The target is a SnoaL-like domain-containing protein from Alphaproteobacteria.

Target sequence: MSTPNSATISAFIHAQVQAWNQRDKKAFLAAYRKIAPGKLTIEYVGRSAPADGWAVLEQMWENTNAIVDIEEVLLSVNGSEAACHNINHMPSRDLKIHTVELYAFDGDDVNVRYFINNN

Starting nanobody, numbered sequentially: EVQLVESGGGLVQPGGSLRLSCAASGRTSSIFSMGWFRQAPGKGRELVASIMVVYGVTYYPDSVEGRFTISRDNAKRMVYLQMNSLRAEDTAVYYCAAATRGDEEELYDYWGQGTQVTVSS

The two are predicted to dock like this:
């Protein structure tokens, strides 16, 4: 399969955030299945090794979806890569957690690197 | 299932330091938050430090803020509590605990056996 174009990448980023905020797990995972029909790898930089992204998405959902709303601040797509600045709102704790998320798209494969800034 | 084993407790003089360790095993990928609780004789259990494993966000109550530091080593599946400037009122059994569905204190369902910390001259 060919690497997705910038419009497809942008639509994916928005769709998975929208599904997350709507508490729609099926739509959330489907957005990833559509963009990453091959291998999905996710790493929390400095906190985890790169791992099977499907397992990471399941744990992310199970652990945090109910208590986190995501605000998209900035999306930059360039070629086969995307960089996002998001704010993860955790209202029950009065917290705003800033993330920078780097997406690399290579045919059917997607690699995601999360940089989490809690200060 | 998540299993937690504490170590590093002991006797220390006031003003001293001690580092507690907590080894996590089992389904550790399901852990959202790790915490250290303490229980002094005749008192209720109280949270003294917590860390959201992925987010790295820490919390400390006022009684230990600035003296205690929670940290983790994901590669070794370890969580640490560095305790500095220890006082007699820090004497307690310290428990490592884990929560899988959030970080509220009532969600800590997995507990270690406890390690005694005694601050005495």
């Amino acid at each position: 399969m060919s690497t997705p174009n910038s419009a497809t990448i942008s639509a994916f980023i928005h769709a998975q955030v929208q599904a997350w905020n709507q508490r729609d797990k099926k739509a959330f995972l489907a957005a990833y299945r559509k963009i990453a029909p091959g291998k999905l790898t996710i790493e929390y930089v400095g906190r985890s090794a790169p791992a099977d992204g499907w397992a990471v998405l399941e744990q992310m959902w199970e652990n945090t979806n109910a208590i986190v709303d995501i605000e998209e601040v900035l999306l930059s797509v360039n070629g086969s890569e995307a960089a996002c600045h998001n704010i993860n709102h955790m209202p029950s704790r009065d917290l705003k957690i800033h993330t920078v998320e780097l997406y690399a798209f290579d045919g059917d494969d997607v690699n995601v690197r999360y940089f989490i800034n809690n200060n | 299932e998540v299993q937690l084993v504490e170590s590093g407790g002991g006797l220390v003089q006031p003003g001293g330091s001690l580092r507690l360790s907590c080894a996590a095993s089992g389904r550790t990928s399901s852990i959202f938050s790790m915490g250290w609780f303490r229980q002094a004789p005749g008192k209720g259990r109280e949270l003294v430090a917590s860390i959201m494993v992925v987010y790295g966000v820490t919390y400390y109550p006022d009684s230990v803020e600035g003296r205690f530091t929670i940290s983790r080593d994901n590669a070794k599946r370890m969580v640490y509590l560095q305790m500095n400037s220890l006082r007699a009122e820090d004497t307690a059994v310290y428990y490592c605990a884990a929560a899988t569905r959030g970080d509220e204190e009532e969600l800590y369902d997995y507990w270690g056996q406890g390690t005694q910390v005694t601050v005495s001259s």

All structures here are computed, so every effect on binding is a prediction rather than a measurement.

## Variant 1

Q: The binder's Phe32 (CDR1) rests against the target's helical Asn63 and Thr64. Its Tyr55 (CDR2) hydrogen-bonds to target Arg47 and Asn88 and lies against Met90 and Ile97. What happens with aspartate in place of Phe32 and leucine in place of Tyr55?

A: Predicted binding is reduced, and no reliable pose emerges. Removing both rings probably costs nonpolar contact. The starting design remains the parent sequence.

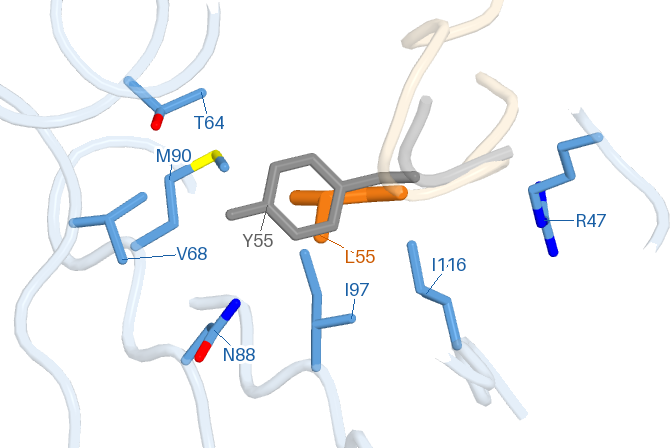
Leucine in place of Tyr55, overlaid on the earlier pose near Asn88, Met90 and Ile97, with the old side chain gray, the new orange and target residues blue. Here and below, any dashes link polar atoms that lie close in one sampled model; the discussion ignores those that don't recur across predictions.

## Variant 2

Q: Val54 (CDR2) touches target Tyr44 and makes a backbone hydrogen bond to Arg47; Ala99 and Glu106 (CDR3) have no lasting contacts. What about isoleucine in place of Val54, glutamate in place of Ala99 and aspartate in place of Glu106?

A: Together they are expected to help. Ile54 keeps valine's contacts, Asp106 stays free, and Glu99 takes over from the binder's Asp103 in a salt bridge with the target's loop residue Arg93. Better charge pairing may contribute. This becomes the parent sequence.

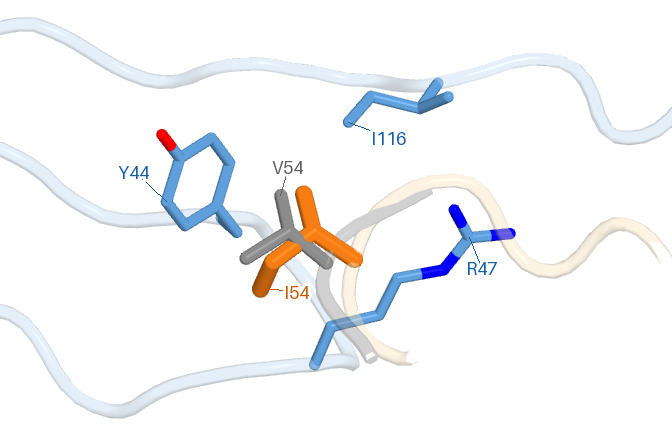
Isoleucine in place of Val54, with target Tyr44 and Arg47.

## Variant 3

Q: Phe32 now also reaches target Met90, Tyr55 retains its contacts, and Glu105 (CDR3) touches target Arg93. How does the binder fare with leucine in place of Phe32, phenylalanine in place of Tyr55 and lysine in place of Glu105?

A: The predicted loss is large, with no dependable pose. Losing the ring at 32 or bringing positive charge near Arg93 could be responsible.

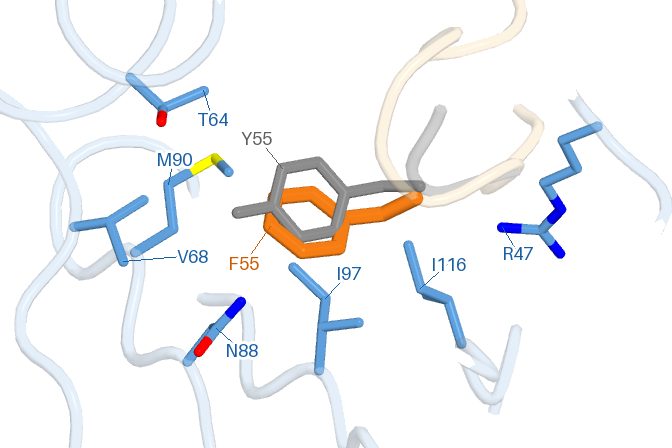
Phenylalanine in place of Tyr55, overlaid on the earlier pose near target Asn88, Met90 and Ile97.

## Variant 4

Q: In CDR3, Asp103 grazes target Ala66 and Ile67, while Leu107 makes no stable contact. What follows from glutamate in place of Asp103 and serine in place of Leu107?

A: Predicted binding is improved. Glu103 makes a backbone hydrogen bond to Arg93, and Ser107 stays unengaged. The binder's Phe32 reaches Ile67 and its Thr100 bonds to Asn63, suggesting that the loops settle differently. Both replacements enter the parent sequence.

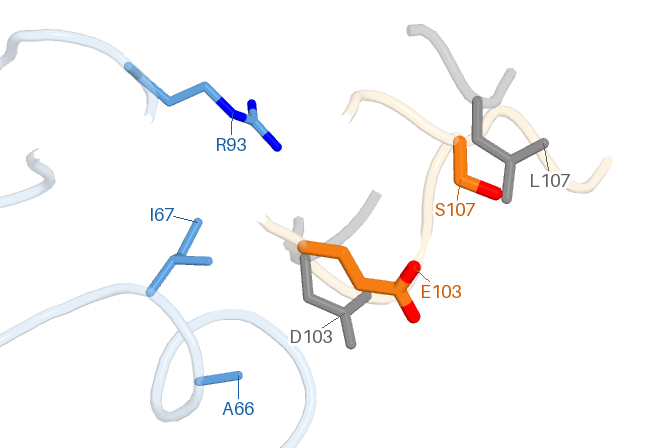
Glutamate in place of Asp103 and serine in place of Leu107, with target Ala66, Ile67 and Arg93.

## Variant 5

Q: Tyr55 still bonds to target Arg47 and Asn88, and Glu104 (CDR3) touches target Ser92. What do phenylalanine in place of Tyr55 and histidine in place of Glu104 do?

A: They are expected to hurt. Phe55 stays against Met90 and Ile97 but loses both bonds, gaining a backbone bond to target Asn118. His104 makes a backbone bond to Arg93, while CDR1 loses contacts with Asn63. The missing hydroxyl or negative charge may matter.

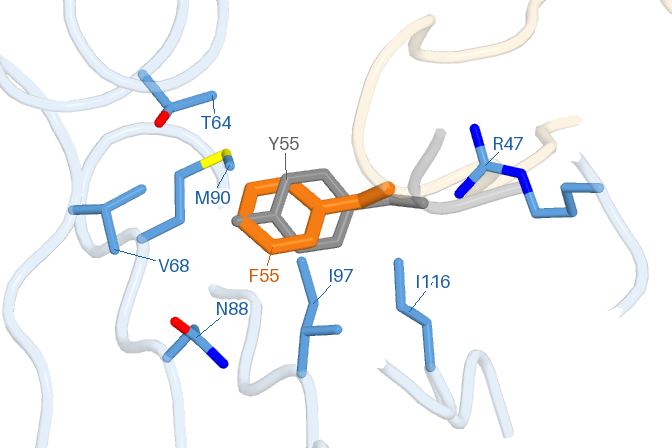
Phenylalanine in place of Tyr55, with target Thr64, Asn88, Met90 and Ile97.

## Variant 6

Q: Ser29 (CDR1) brushes target Gln59 and Asn63, and Asp106 now forms a salt bridge with Arg93. What is the effect of tyrosine in place of Ser29 and valine in place of Asp106?

A: The result is a predicted gain, and the new parent sequence. Tyr29 lies against Gln59 and Val106 against Arg93, although Tyr55 loses its Asn88 bond. With Glu99 already pairing with Arg93, nonpolar contact may serve better than another charge.

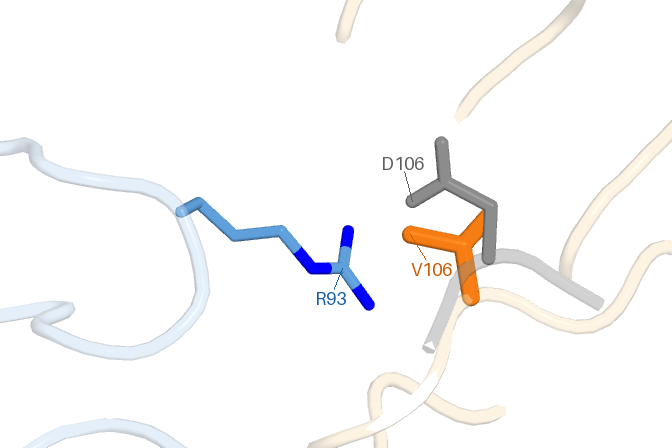
Valine in place of Asp106, with target Arg93.

## Variant 7

Q: Tyr55 now sits against target Thr64, Met90, Ile97 and Ile116. Val57 (CDR2) touches target Leu95, and Gly102 (CDR3) bonds backbone to backbone with Asn63. What about tryptophan in place of Tyr55, threonine in place of Val57 and leucine in place of Gly102?

A: This is a far poorer predicted binder, and it docks differently. Trp55 and Thr57 reach target Tyr44, while Leu102 meets Asn118. The added bulk may not fit the earlier arrangement.

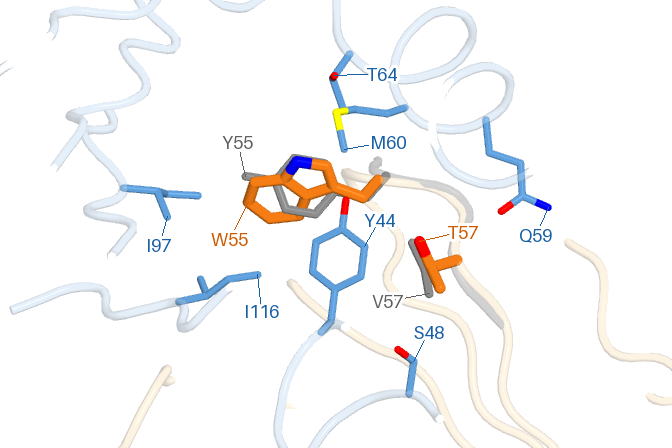
Tryptophan in place of Tyr55 and threonine in place of Val57, with the old binder overlaid on the new pose near target Tyr44, Met60 and Ile97.

## Variant 8

Q: Glu99 pairs with target Arg93, Val106 rests against it, and Asp109 (CDR3) has no regular partner. What comes of glycine in place of Glu99, glutamate in place of Val106 and arginine in place of Asp109?

A: Predicted binding is sharply reduced. Glu106 forms a salt bridge with Arg93, while Gly99 and Arg109 hold no contact. A bridge from 106 apparently cannot offset the combined changes, and glycine may loosen the loop.

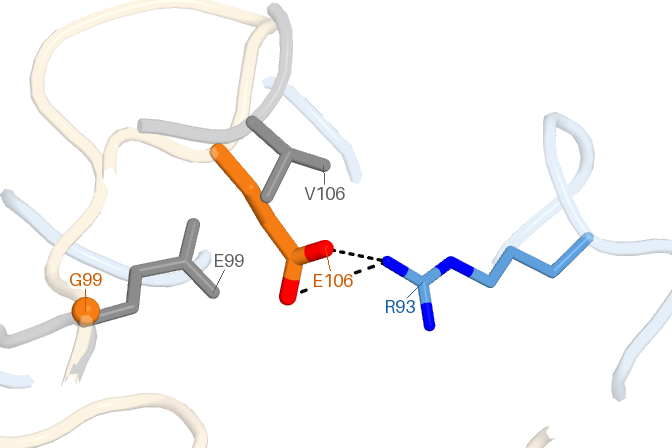
Glutamate in place of Val106 and glycine in place of Glu99, with the old binder overlaid on the new pose near target Arg93.

## Variant 9

Q: Tyr29 touches target Gln59, and Glu103 makes a backbone bond to Arg93. What happens with serine in place of Tyr29 and aspartate in place of Glu103?

A: Predicted binding is essentially unchanged, and the parent sequence stays. Ser29 only skims the target helix, while Asp103 keeps the backbone bond. Neither larger side chain seems essential, hinting that their companion replacements mattered in variants 4 and 6.

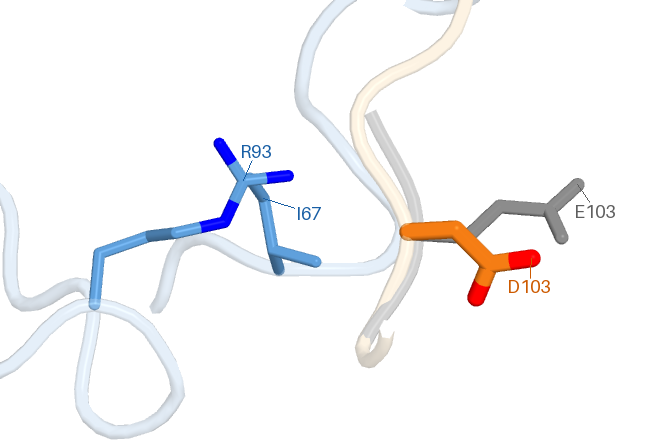
Aspartate in place of Glu103, with target Ile67 and Arg93.

## Variant 10

Q: Ser30 (CDR1) makes a backbone bond to target Asn63, Tyr55 contacts Met90, Ile97 and Ile116, and Val106 touches Arg93. How do histidine in place of Ser30 and tryptophan in place of both Tyr55 and Val106 fare?

A: They give a predicted loss. His30 and Trp106 preserve the old contacts, but Trp55 loses target Ile116 and Asn118, and the binder's Arg101 loses its salt bridge to target Glu62. Larger rings may disturb the fit.

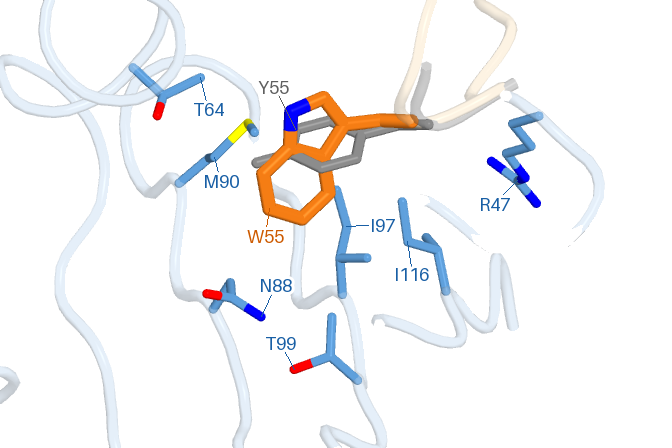
Tryptophan in place of Tyr55, with target Met90, Ile97 and Ile116.

## Variant 11

Q: Ile54 touches target Tyr44, and both it and Tyr55 make backbone bonds to Arg47. What about leucine in place of Ile54 and valine in place of Tyr55?

A: The pair is expected to hurt badly. The binder shifts, with both residues making backbone bonds to target Asn63 and Leu54 meeting Arg93. Valine is probably too small to fill tyrosine's space.

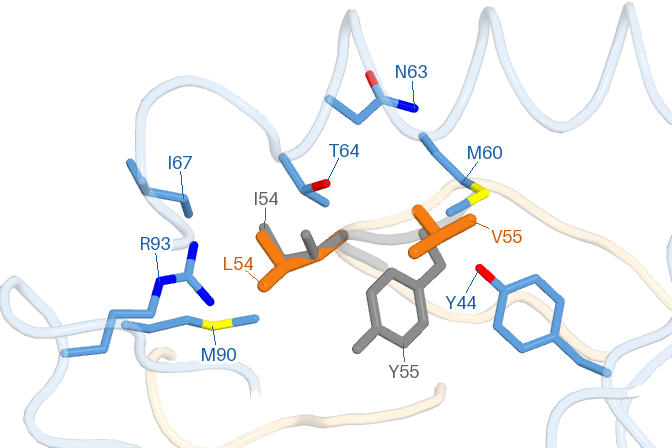
Valine in place of Tyr55 and leucine in place of Ile54, with the old binder overlaid on the new pose near target Tyr44, Asn63 and Arg93.

## Variant 12

Q: Phe32 spans target Asn63, Thr64, Ile67 and Met90, while Ile54 meets Tyr44. What results from valine in place of Phe32 and leucine in place of Ile54?

A: This is a much poorer predicted binder. Leu54 keeps isoleucine's contacts, but Val32 touches only Asn63, and the binder's Met52 loses target Arg93 and Leu95. The missing ring is the likelier cause, though it is not tested alone.

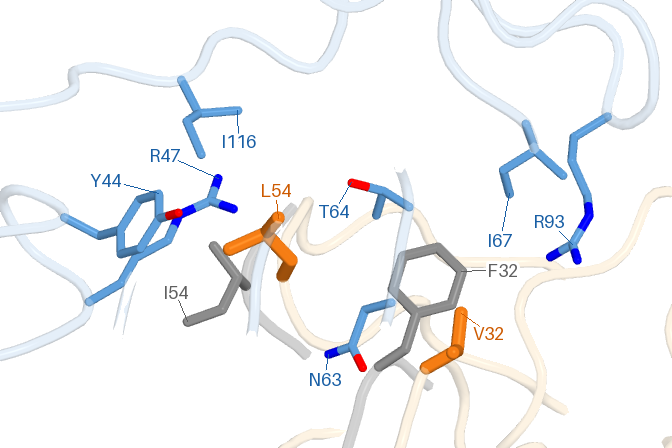
Valine in place of Phe32 and leucine in place of Ile54, with target Tyr44, Asn63 and Ile67.

## Variant 13

Q: Tyr29 rests on target Gln59 and Glu104 on Ser92. What does arginine in place of each do?

A: Predicted binding is greatly reduced, and the pose changes. Arg29 ends up near the like-charged target Arg93, while Arg104 finds no lasting partner. Added positive charge probably suits this arginine-bearing surface poorly.

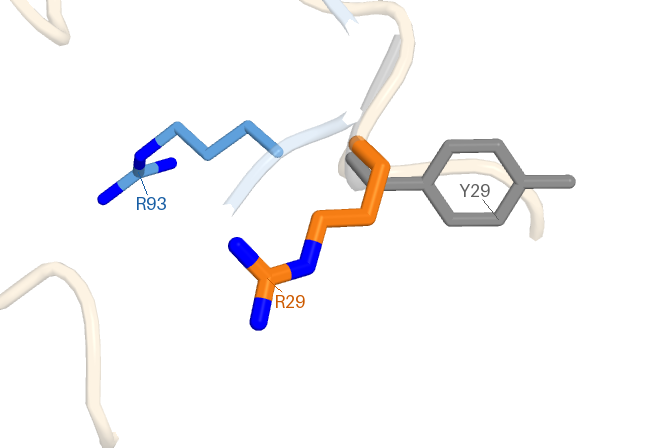
Arginine in place of Tyr29, with the old binder overlaid on the new pose near target Arg93.

## Variant 14

Q: Ile54 meets target Tyr44, and Tyr55 reaches from Thr64 to the strand residues Met90, Ile97 and Ile116. What happens with phenylalanine in place of Ile54 and isoleucine in place of Tyr55?

A: A large predicted loss follows. Phe54 keeps the backbone bond to Arg47 but loses Tyr44, and Ile55 retains only Ile97 and Ile116. A ring at 54 apparently cannot substitute for one at 55.

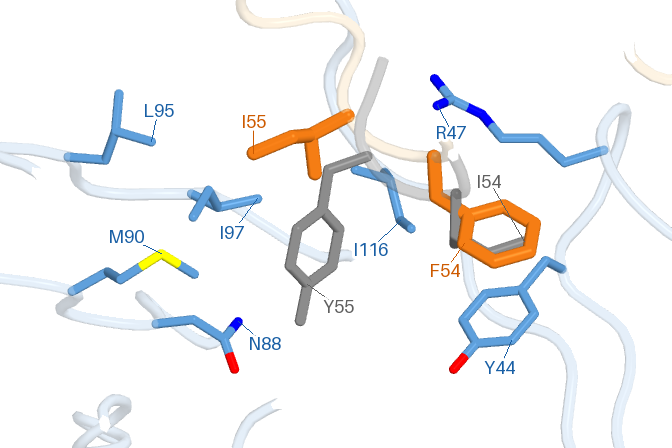
Isoleucine in place of Tyr55 and phenylalanine in place of Ile54, with target Tyr44, Met90, Ile97 and Ile116.

## Variant 15

Q: Phe32 lies between the target's helix and Met90, and Ile54 against Tyr44. How about tyrosine in place of Phe32 and lysine in place of Ile54?

A: These are expected to hurt severely, and no trustworthy pose is found. The added hydroxyl may be hard to bury, or lysine may be repelled by target Arg47.

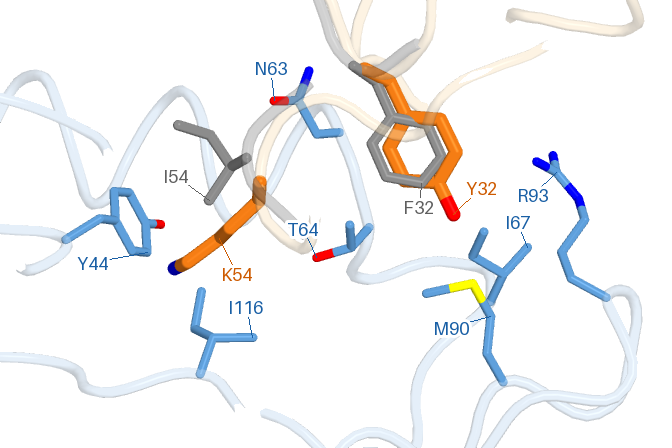
Tyrosine in place of Phe32 and lysine in place of Ile54, overlaid on the earlier pose near target Tyr44, Thr64 and Met90.

## Variant 16

Q: Gly102 shares a backbone bond with target Asn63, and Glu104 touches Ser92. What follows from arginine in place of Gly102 and tyrosine in place of Glu104?

A: Predicted binding is strongly reduced. Arg102 bonds to the backbone of target Glu62 and Asn63, and Tyr104 keeps Ser92, but the binder's Ser30 and Thr100 lose their Asn63 bonds. A long side chain at 102 may displace them.

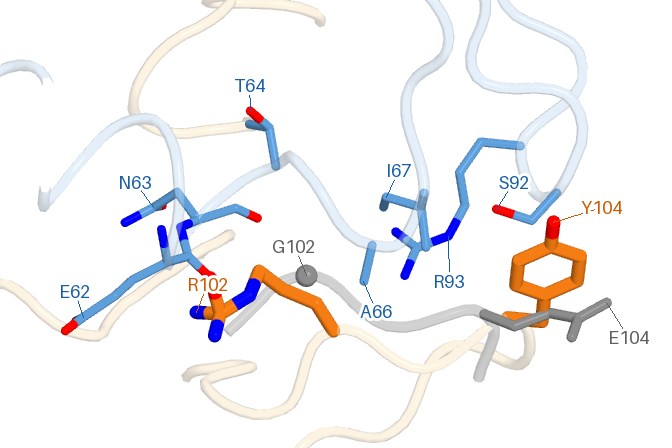
Arginine in place of Gly102 and tyrosine in place of Glu104, with target Glu62, Asn63 and Ser92.

## Variant 17

Q: Tyr29 touches target Gln59. In CDR3, Thr100 makes a backbone bond to Asn63 and Arg101 pairs with Glu62. What about asparagine in place of Tyr29, aspartate in place of Thr100 and glycine in place of Arg101?

A: This is a poorer predicted binder. Asn29 gains a backbone bond to Asn63, but Asp100 disengages and Gly101 hardly reaches the helix. Losing the salt bridge while adding an acid near Glu62 plausibly contributes.

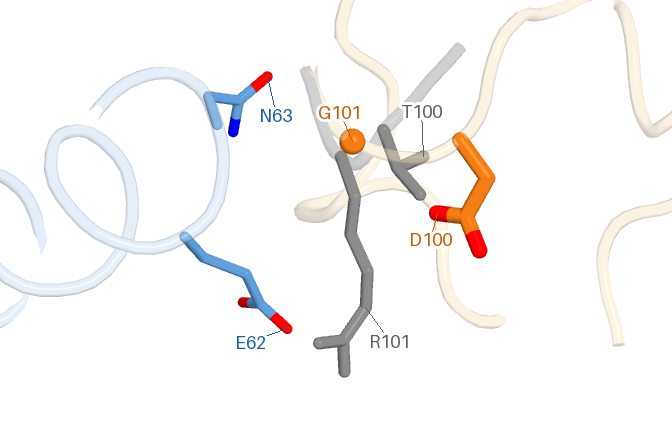
Glycine in place of Arg101 and aspartate in place of Thr100, with target Glu62 and Asn63.

## What the predictions favor

Variant 6 is the best overall, a far better predicted binder than the start, with a confidently modeled interface. It carries Tyr29, Ile54, Glu99, Glu103, Val106 and Ser107.

Final sequence: EVQLVESGGGLVQPGGSLRLSCAASGRTYSIFSMGWFRQAPGKGRELVASIMVIYGVTYYPDSVEGRFTISRDNAKRMVYLQMNSLRAEDTAVYYCAAETRGEEEVSYDYWGQGTQVTVSS

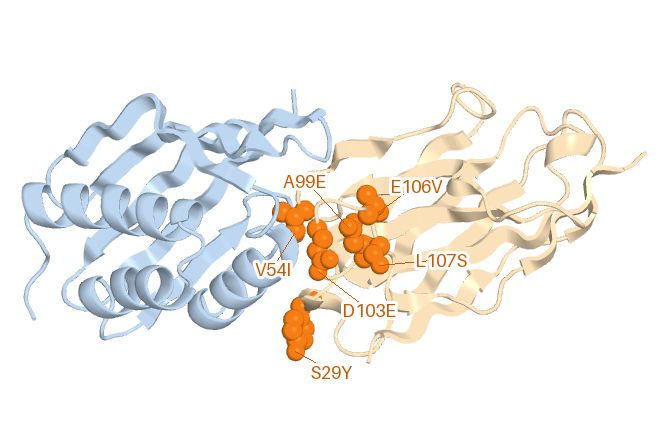
The final complex, with the target pale blue, the binder pale orange and side chains that differ from the start as orange spheres.

The predictions favor a binder with phenylalanine at 32, against the target's Thr64, Ile67 and Met90, and tyrosine at 55, against Met90, Ile97 and Ile116. Isoleucine or valine at 54 suits target Tyr44, while Met52 and Val57 cover Leu95.

In CDR3, they favor glutamate at 99 and valine at 106 for target Arg93, arginine at 101 for Glu62, and glycine at 102 close to Asn63. The binder's Ser30 and Thr100 add backbone bonds to Asn63. Positions 29 and 103 appear more forgiving.

They argue against replacing either aromatic anchor, even with another ring, against bulk at 102, and against positive charge near the target's Arg47 or Arg93. Because every variant combines replacements, these preferences remain inferences.